# Fitting a minibinder to 7-carboxy-7-deazaguanine synthase

The target, 7-carboxy-7-deazaguanine synthase from Desulfallaceae: MSNIPVNEIFGPTIQGEGMYCGYRTMFIRVAGCDYRCSWCDTKYAWSINQARQVLSEEEILDQLKERAKGITHRVTITGGNPCAHDLSRLISLLKMEKYLIHIETQGSIIPSWLHDVHHVCISPKPPSSGNITNYSSFNEFMNSEVSKELKVVVGTEEDYLYAKKVHQMYKLQPLTLQACTIGDPLPVLNWLISKVSSDPDFSDSVKVMPQVHVLIGIK

The starting design, a 65-residue minibinder with three helices: HPRPTLPELLARAERRARRYREVAANGNGPAAERELRRLAWQMYGVMRQMPPAARREWVEEQRRR

Co-folded model of the target and the binder:
């Protein structure tokens, strides 16, 4: 019986990002991005601090089912980094309950259970926390038939050049460039729109999106 | 058309945010996805007409809700 650090179980609500934007889902936010963590996101304040719960797989499932009330059969596991935990038993229990399982992760760790889920949104980071050692397991996963997509948050020219490298490496995967918001939501978004609009190195399938949660005020 | 005033722009932004929340609470599937994306870009269009200080205040105010 595992003890999984959980910041929050919430929903039903609507996924606001990615190719499943607009779809109803439950959310499980696990805590902990301790392995080579990125420092850039205020959501990392949810990490291993005292506000989270430590739950067994059965307790997670019970809380999930209580909130879902049999209406919603999609669950999105996010965090931190869900892939930093052994969730194999939780995935098995969720599948027995007929949930469609979506994962949001940075891609630094590719556990074997990631091949058993239904969709993965990978948000690779250029900093050291997003280790780019070109493991065979990461490339094996990227070449697998598991449904997946890429999302890169872009705030600087360095981020933009990184997103182009990611696109070139994984041309067949859907890619969304999401404008980073600091205070005023428009300057970075306007800059990103201008850059992508004239850049032949991005295919026509690449999306540019604002950080909609910031504009609308959804948590 | 006369140029919208800031109060008119804020009212348009509030209507888009409210509609977004309604679609998010009640919608499912590809049609809801398309509508949410459309609303996000309509919000961008409204915010382009605001001064920067008003955009920053909008974002901060939405976080309080």

The site is largely nonpolar. Binder helix 1 lies against the target's Ile14, Val212, Ile216 and Ile218. Helix 2 runs from the target's Cys21 and Tyr23 across to Leu186, Leu189 and Ile193, while helix 3 reaches the loop around Asp184.

All structures and effects here are computed, and none has been checked by experiment. Each trial changes the template, meaning the best binder so far.

## Trial 1: asparagine 28 to aspartate, methionine 43 to tryptophan, arginine 55 to methionine

Together these changes are expected to hurt, and the variant cannot be placed reliably on the target. In the template, Asn28 only grazes the site, Met43 rests against the target's Leu215 and Ile216, and Arg55 forms a salt bridge with its Asp184. Methionine cannot keep that bridge, and tryptophan may crowd position 43, but the effects cannot be separated. The starting design stays.

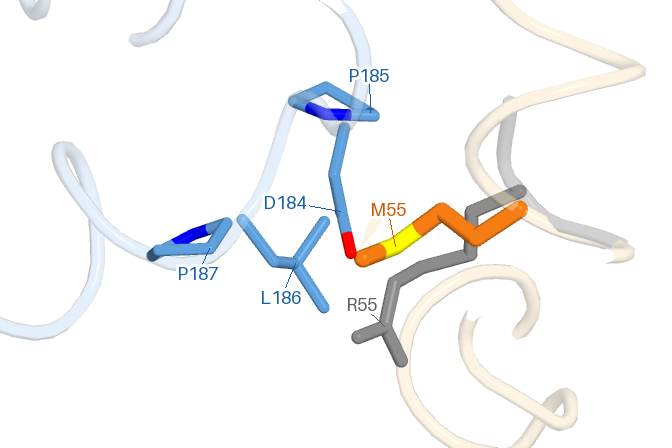
Arginine 55 to methionine, overlaid on the earlier pose near target Asp184, Pro185 and Leu186, with the old side chain gray, the new one orange and the target blue. Each close-up shows one of several predicted models, with close polar atoms joined by dashes; a bond that most other predictions lack is treated as absent in the text.

## Trial 2: tyrosine 20 to arginine, arginine 21 to methionine, alanine 24 to valine

Predicted affinity decreases, with no dependable pose, so the set is dropped. All three positions lie on helix 1. Arg21 and Ala24 sit by the target's Ile216 and Ile14 respectively, while Tyr20 covers its Val212, Ile216 and Ile218. Putting a charge on that greasy patch is a plausible cause.

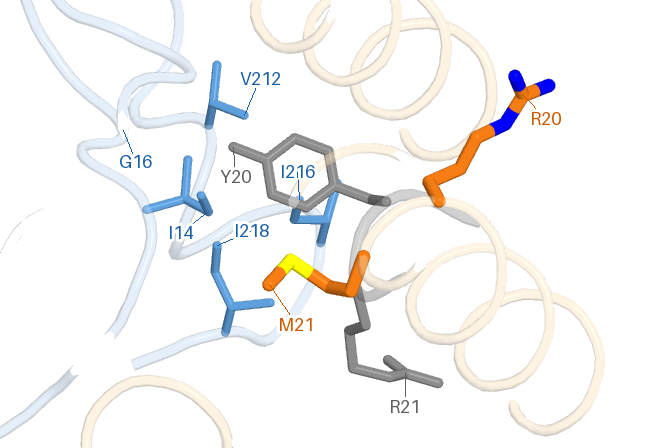
Tyrosine 20 to arginine and arginine 21 to methionine, near target Ile14, Val212, Ile216 and Ile218.

## Trial 3: alanine 24 to leucine, glutamate 33 to alanine, alanine 40 to valine

The predicted effect is strongly positive. Leu24 keeps the contact with the target's Ile14, and Ala33 still meets its Cys21, now without a charge. On helix 2, Val40 reaches the target's Pro210 as well as Val212. The binder's Gly29 also gains a backbone hydrogen bond to target Gly22, though Met47 loses touch with target Leu215.

A fuller nonpolar fit probably explains the gain, but no single change can claim it. All three enter the template.

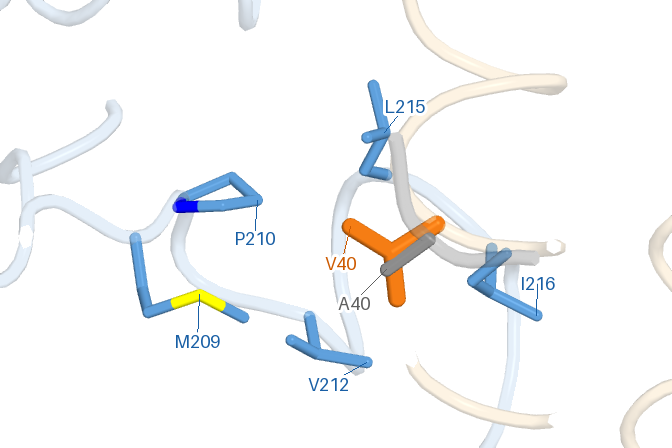
Alanine 40 to valine, near target Pro210, Val212 and Ile216.

## Trial 4: proline 30 to asparagine, arginine 56 to alanine, glutamine 62 to leucine

This combination is expected to hurt badly, and its placement is uncertain. The template's Pro30 leans on the target's Tyr23, Arg56 on Gly183 and Asp184, and Gln62 on Gly217. Losing a rigid proline at the start of helix 2 could matter, as could removing a positive charge beside an aspartate. None is kept.

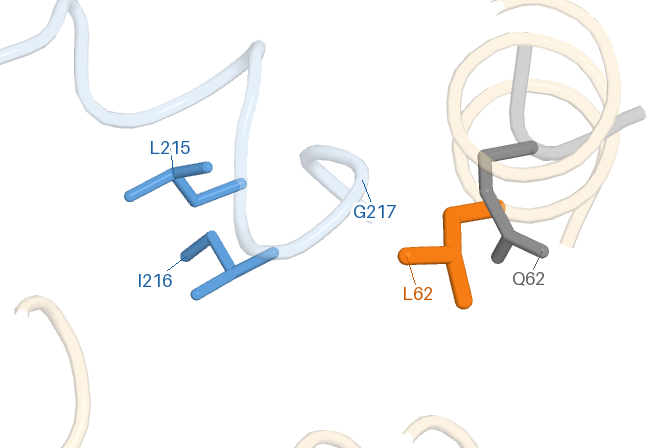
Glutamine 62 to leucine, near target Leu215, Ile216 and Gly217.

## Trial 5: tyrosine 20 to leucine, leucine 36 to isoleucine, valine 59 to isoleucine

Predicted affinity decreases sharply, and the template stands. Of the three target residues under the binder's Tyr20, leucine retains only Ile216. Ile36 merely brushes the target's Cys21, and Ile59 likewise loosens against its Pro185 and Val214. All three replacements are hydrophobic, which suggests that shape matters here as well as greasiness.

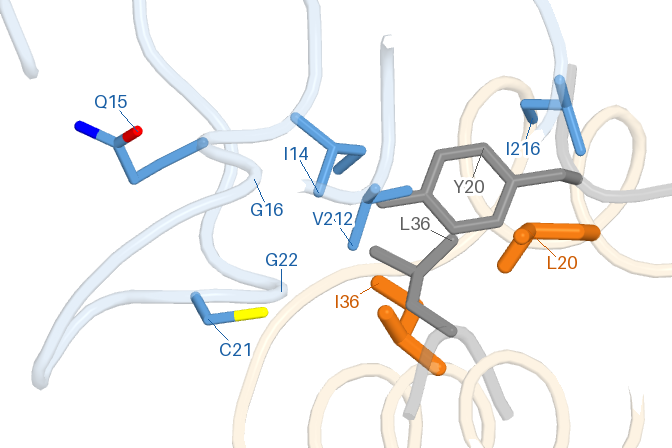
Tyrosine 20 to leucine and leucine 36 to isoleucine, near target Ile14, Cys21, Val212 and Ile216.

## Trial 6: leucine 36 to phenylalanine

On its own, this change has a large negative predicted effect. Leucine rests on the target's Cys21, whereas the ring also reaches Ile14, Gly22, Val212, Ile216 and Ile218. Meanwhile the binder's Tyr20 loses target Val212, and Asn28 loses a hydrogen bond to the backbone of target Arg24. The ring seems to win its contacts by displacing its neighbors, so leucine stays.

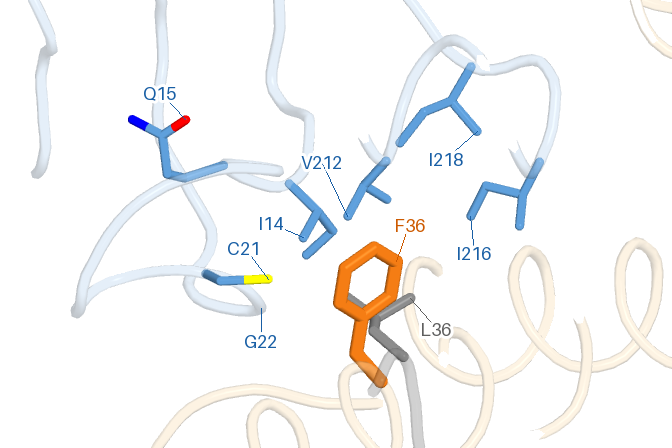
Leucine 36 to phenylalanine, among target Ile14, Cys21, Val212, Ile216 and Ile218.

## Trial 7: arginine 48 to glutamate

Predicted affinity increases, and Glu48 joins the template. Both side chains touch the target's Leu186 from the end of helix 2, so the local contact does not explain the gain. Farther away, the binder's Arg21 gains a hydrogen bond to the backbone of target Ile216, while Leu24 reaches target Ile218 and Gln62 reaches target Val214. The charge reversal may subtly alter how the binder sits.

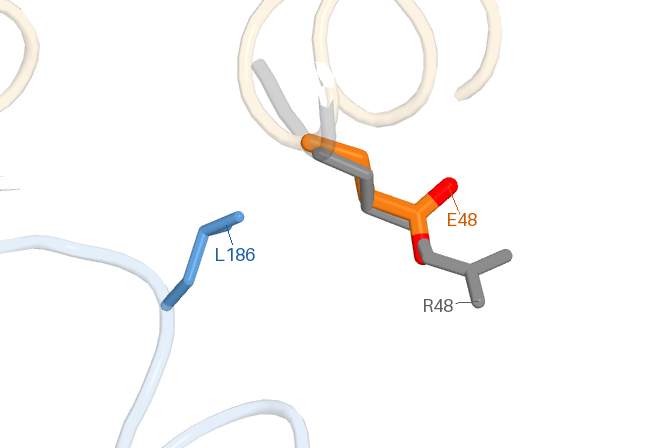
Arginine 48 to glutamate, beside target Leu186.

## Trial 8: alanine 13 to leucine, alanine 17 to leucine, proline 30 to glutamate

The trio is expected to hurt considerably and is set aside. Position 13 stays clear of the target, and Leu17 meets only its Ile216, as alanine does. Glu30 gives up proline's contact with target Tyr23. The binder's Arg21 and Leu24 both lose target Ile218, hinting that helix 1 is less well seated.

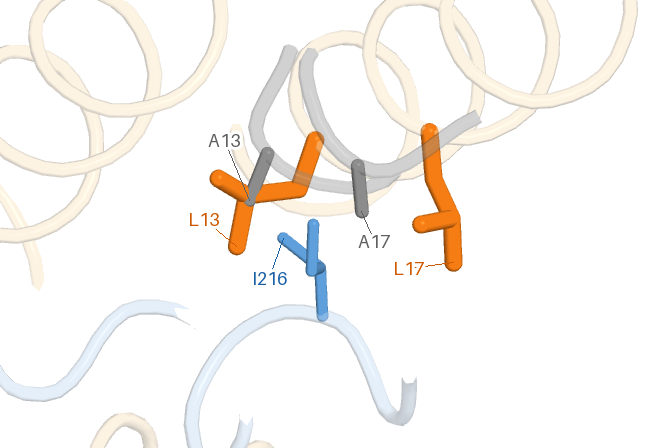
Alanine 17 to leucine and alanine 13 to leucine, with target Ile216.

## Trial 9: alanine 13 to leucine, alanine 17 to leucine, glutamine 62 to methionine

The predicted effect is strongly negative, leaving the template unchanged. Met62 keeps glutamine's contacts with the target's Val214, Ile216 and Gly217 and adds Leu215, but the binder's Arg63 loses a hydrogen bond to the backbone of target Thr181. The leucines again reach nothing new. Their presence in both this trial and trial 8 casts suspicion on the pair, though neither is tested alone.

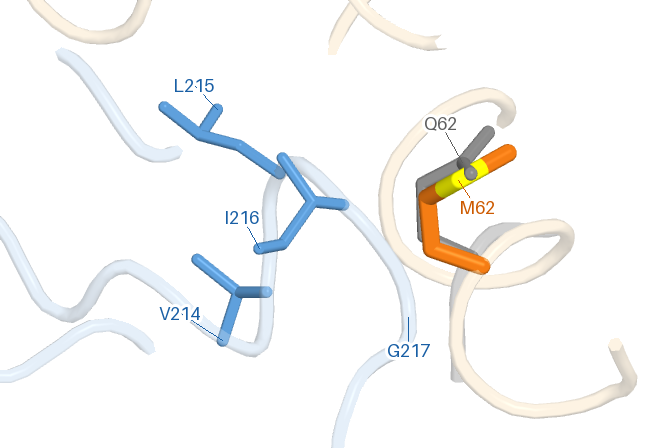
Glutamine 62 to methionine, along target Val214, Leu215, Ile216 and Gly217.

## Trial 10: proline 30 to glutamate, tyrosine 44 to valine, glutamate 48 to lysine

Predicted affinity decreases steeply, and no trustworthy pose emerges. The template's Tyr44 lies across the target's Leu186 and Leu189 and hydrogen bonds to Asn190. Valine is much shorter and lacks the hydroxyl. The variant also removes the proline beside target Tyr23 and restores a positive charge at position 48, so the cause is unclear. All three are discarded.

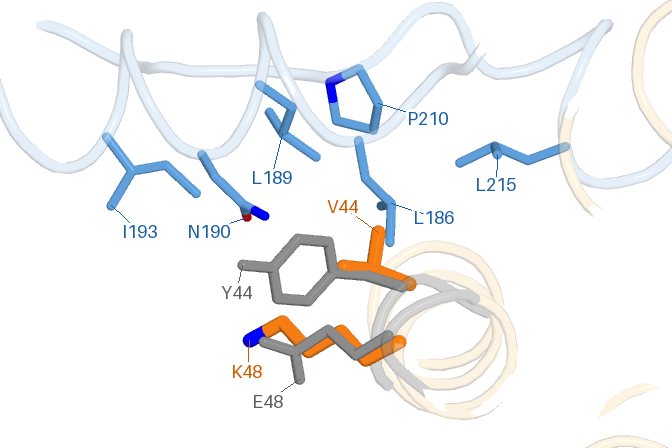
Tyrosine 44 to valine and glutamate 48 to lysine, near target Leu186, Leu189 and Asn190.

## Trial 11: alanine 17 to lysine, proline 52 to valine, glutamine 62 to methionine

These changes are expected to help, and all are carried forward. Where alanine touches only the target's Ile216, Lys17 extends to Gly217 and Ile218 and hydrogen bonds to the Gly217 backbone. Lysine's carbon chain and polar tip seem well suited to this spot.

Val52, like proline, only skims target Asp184. Met62 trades target Ile216 for His213 while keeping Val214 and Gly217. The same methionine appears in trial 9, so its own contribution remains uncertain.

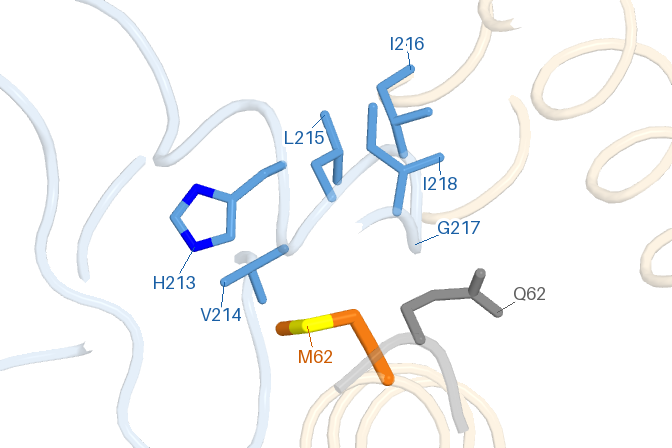
Glutamine 62 to methionine, near target His213, Val214 and Gly217.

## Trial 12: glycine 29 to isoleucine, tyrosine 44 to glutamate, methionine 62 to phenylalanine

The predicted effect is heavily negative, and the binding position is unresolved. The template's Gly29 sits in a loop and makes a backbone hydrogen bond with target Gly22, an arrangement that a branched residue may disturb. Glutamate replaces an aromatic ring with a charge beside the target's Leu186 and Leu189. Phenylalanine is also stiffer than the methionine next to target Val214. Any could contribute, and none is adopted.

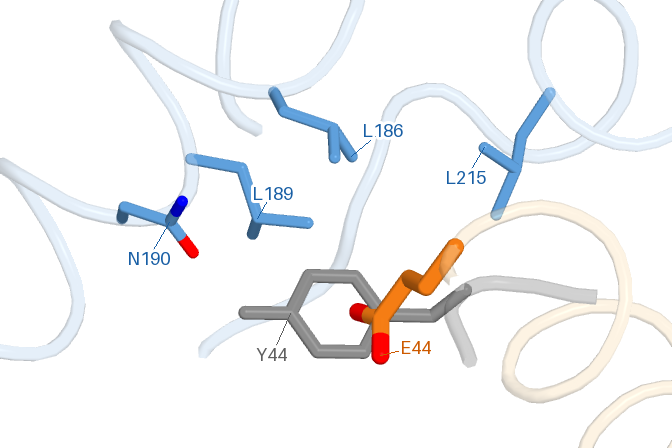
Tyrosine 44 to glutamate, overlaid on the earlier pose near target Leu186, Leu189 and Asn190.

## Trial 13: leucine 36 to alanine, glutamate 48 to lysine, valine 52 to phenylalanine

This set is expected to hurt, so the template holds. Ala36 hardly reaches the target's Cys21, Lys48 keeps the contact with its Leu186, and Phe52 settles more firmly against its Asp184. Helix 3 loses other contacts, including Arg63's hydrogen bond to target Thr181. A gap at position 36 and the return of positive charge at 48 are both plausible costs.

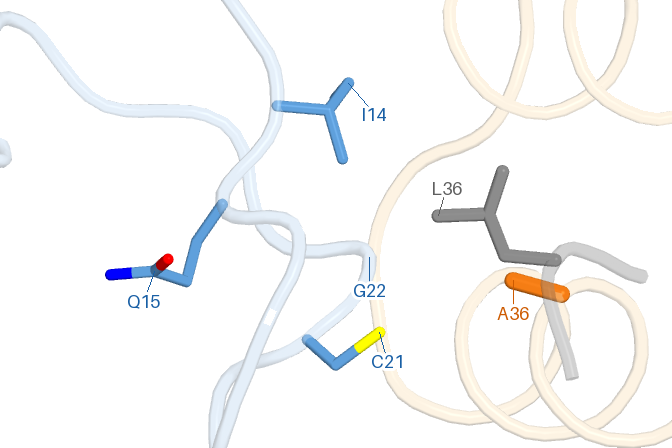
Leucine 36 to alanine, near target Ile14, Cys21 and Gly22.

## Trial 14: tyrosine 20 to glutamate

Predicted affinity decreases greatly, and the variant has no credible pose. This time the change at position 20 stands alone. Glutamate probably cannot replace the broad ring against the target's Val212, Ile216 and Ile218, and burying its charge would be costly. That reading also fits the arginine and leucine variants, which both lack the ring. Tyrosine remains.

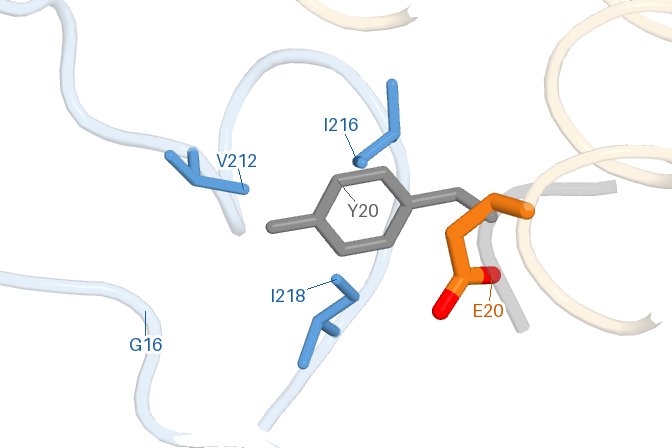
Tyrosine 20 to glutamate, near target Val212, Ile216 and Ile218.

## Trial 15: arginine 65 to lysine

The predicted effect is essentially neutral. Neither side chain makes lasting contact with the target from the binder's tail, and the charge is unchanged. The template keeps arginine.

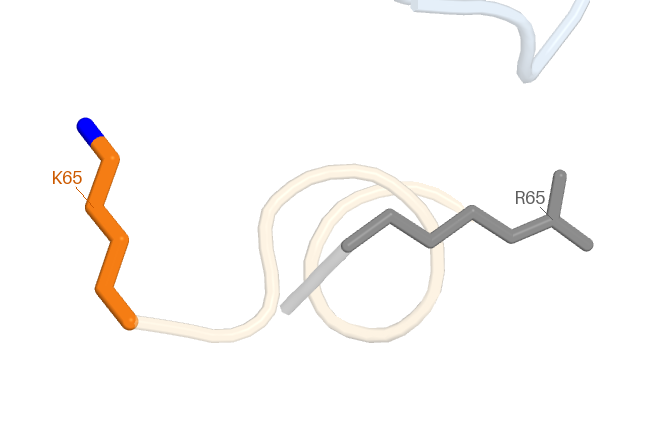
Arginine 65 to lysine, with the old binder overlaid on the new pose and no target residue close enough to show.

## The final design

The best design is the template from trial 11: HPRPTLPELLARAERRKRRYREVLANGNGPAAARELRRLVWQMYGVMEQMPVAARREWVEEMRRR

It carries Lys17, Leu24, Ala33, Val40, Glu48, Val52 and Met62. Its predicted affinity is far above that of the start, and its interface is modelled with confidence.

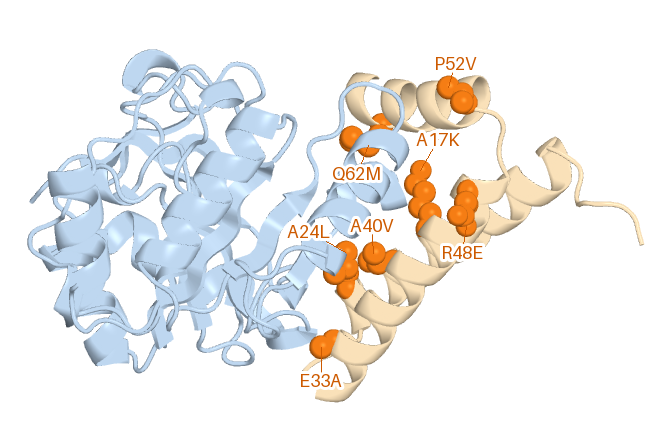
The final complex, with the target pale blue, the binder pale orange and the side chains that differ from the start as orange spheres.

## What this target wants

The predictions favor a closely fitted nonpolar interface edged with hydrogen bonds. Single changes give the clearest evidence: binder position 20 prefers tyrosine to glutamate over the target's Val212, Ile216 and Ile218, position 36 prefers leucine to phenylalanine beside its Cys21, and position 48 prefers glutamate to arginine.

Grouped changes tentatively support small to medium nonpolar residues at binder positions 24, 33 and 40, lysine at 17, and keeping Gly29, Pro30 and Tyr44. The modelled interface also uses the binder's Trp41 and Met43 for nonpolar contact, Trp58 for a hydrogen bond to the target backbone, and Arg55 for the salt bridge to target Asp184.

The predictions argue against putting charge in place of either interface tyrosine, and against adding bulk simply to touch more of the target.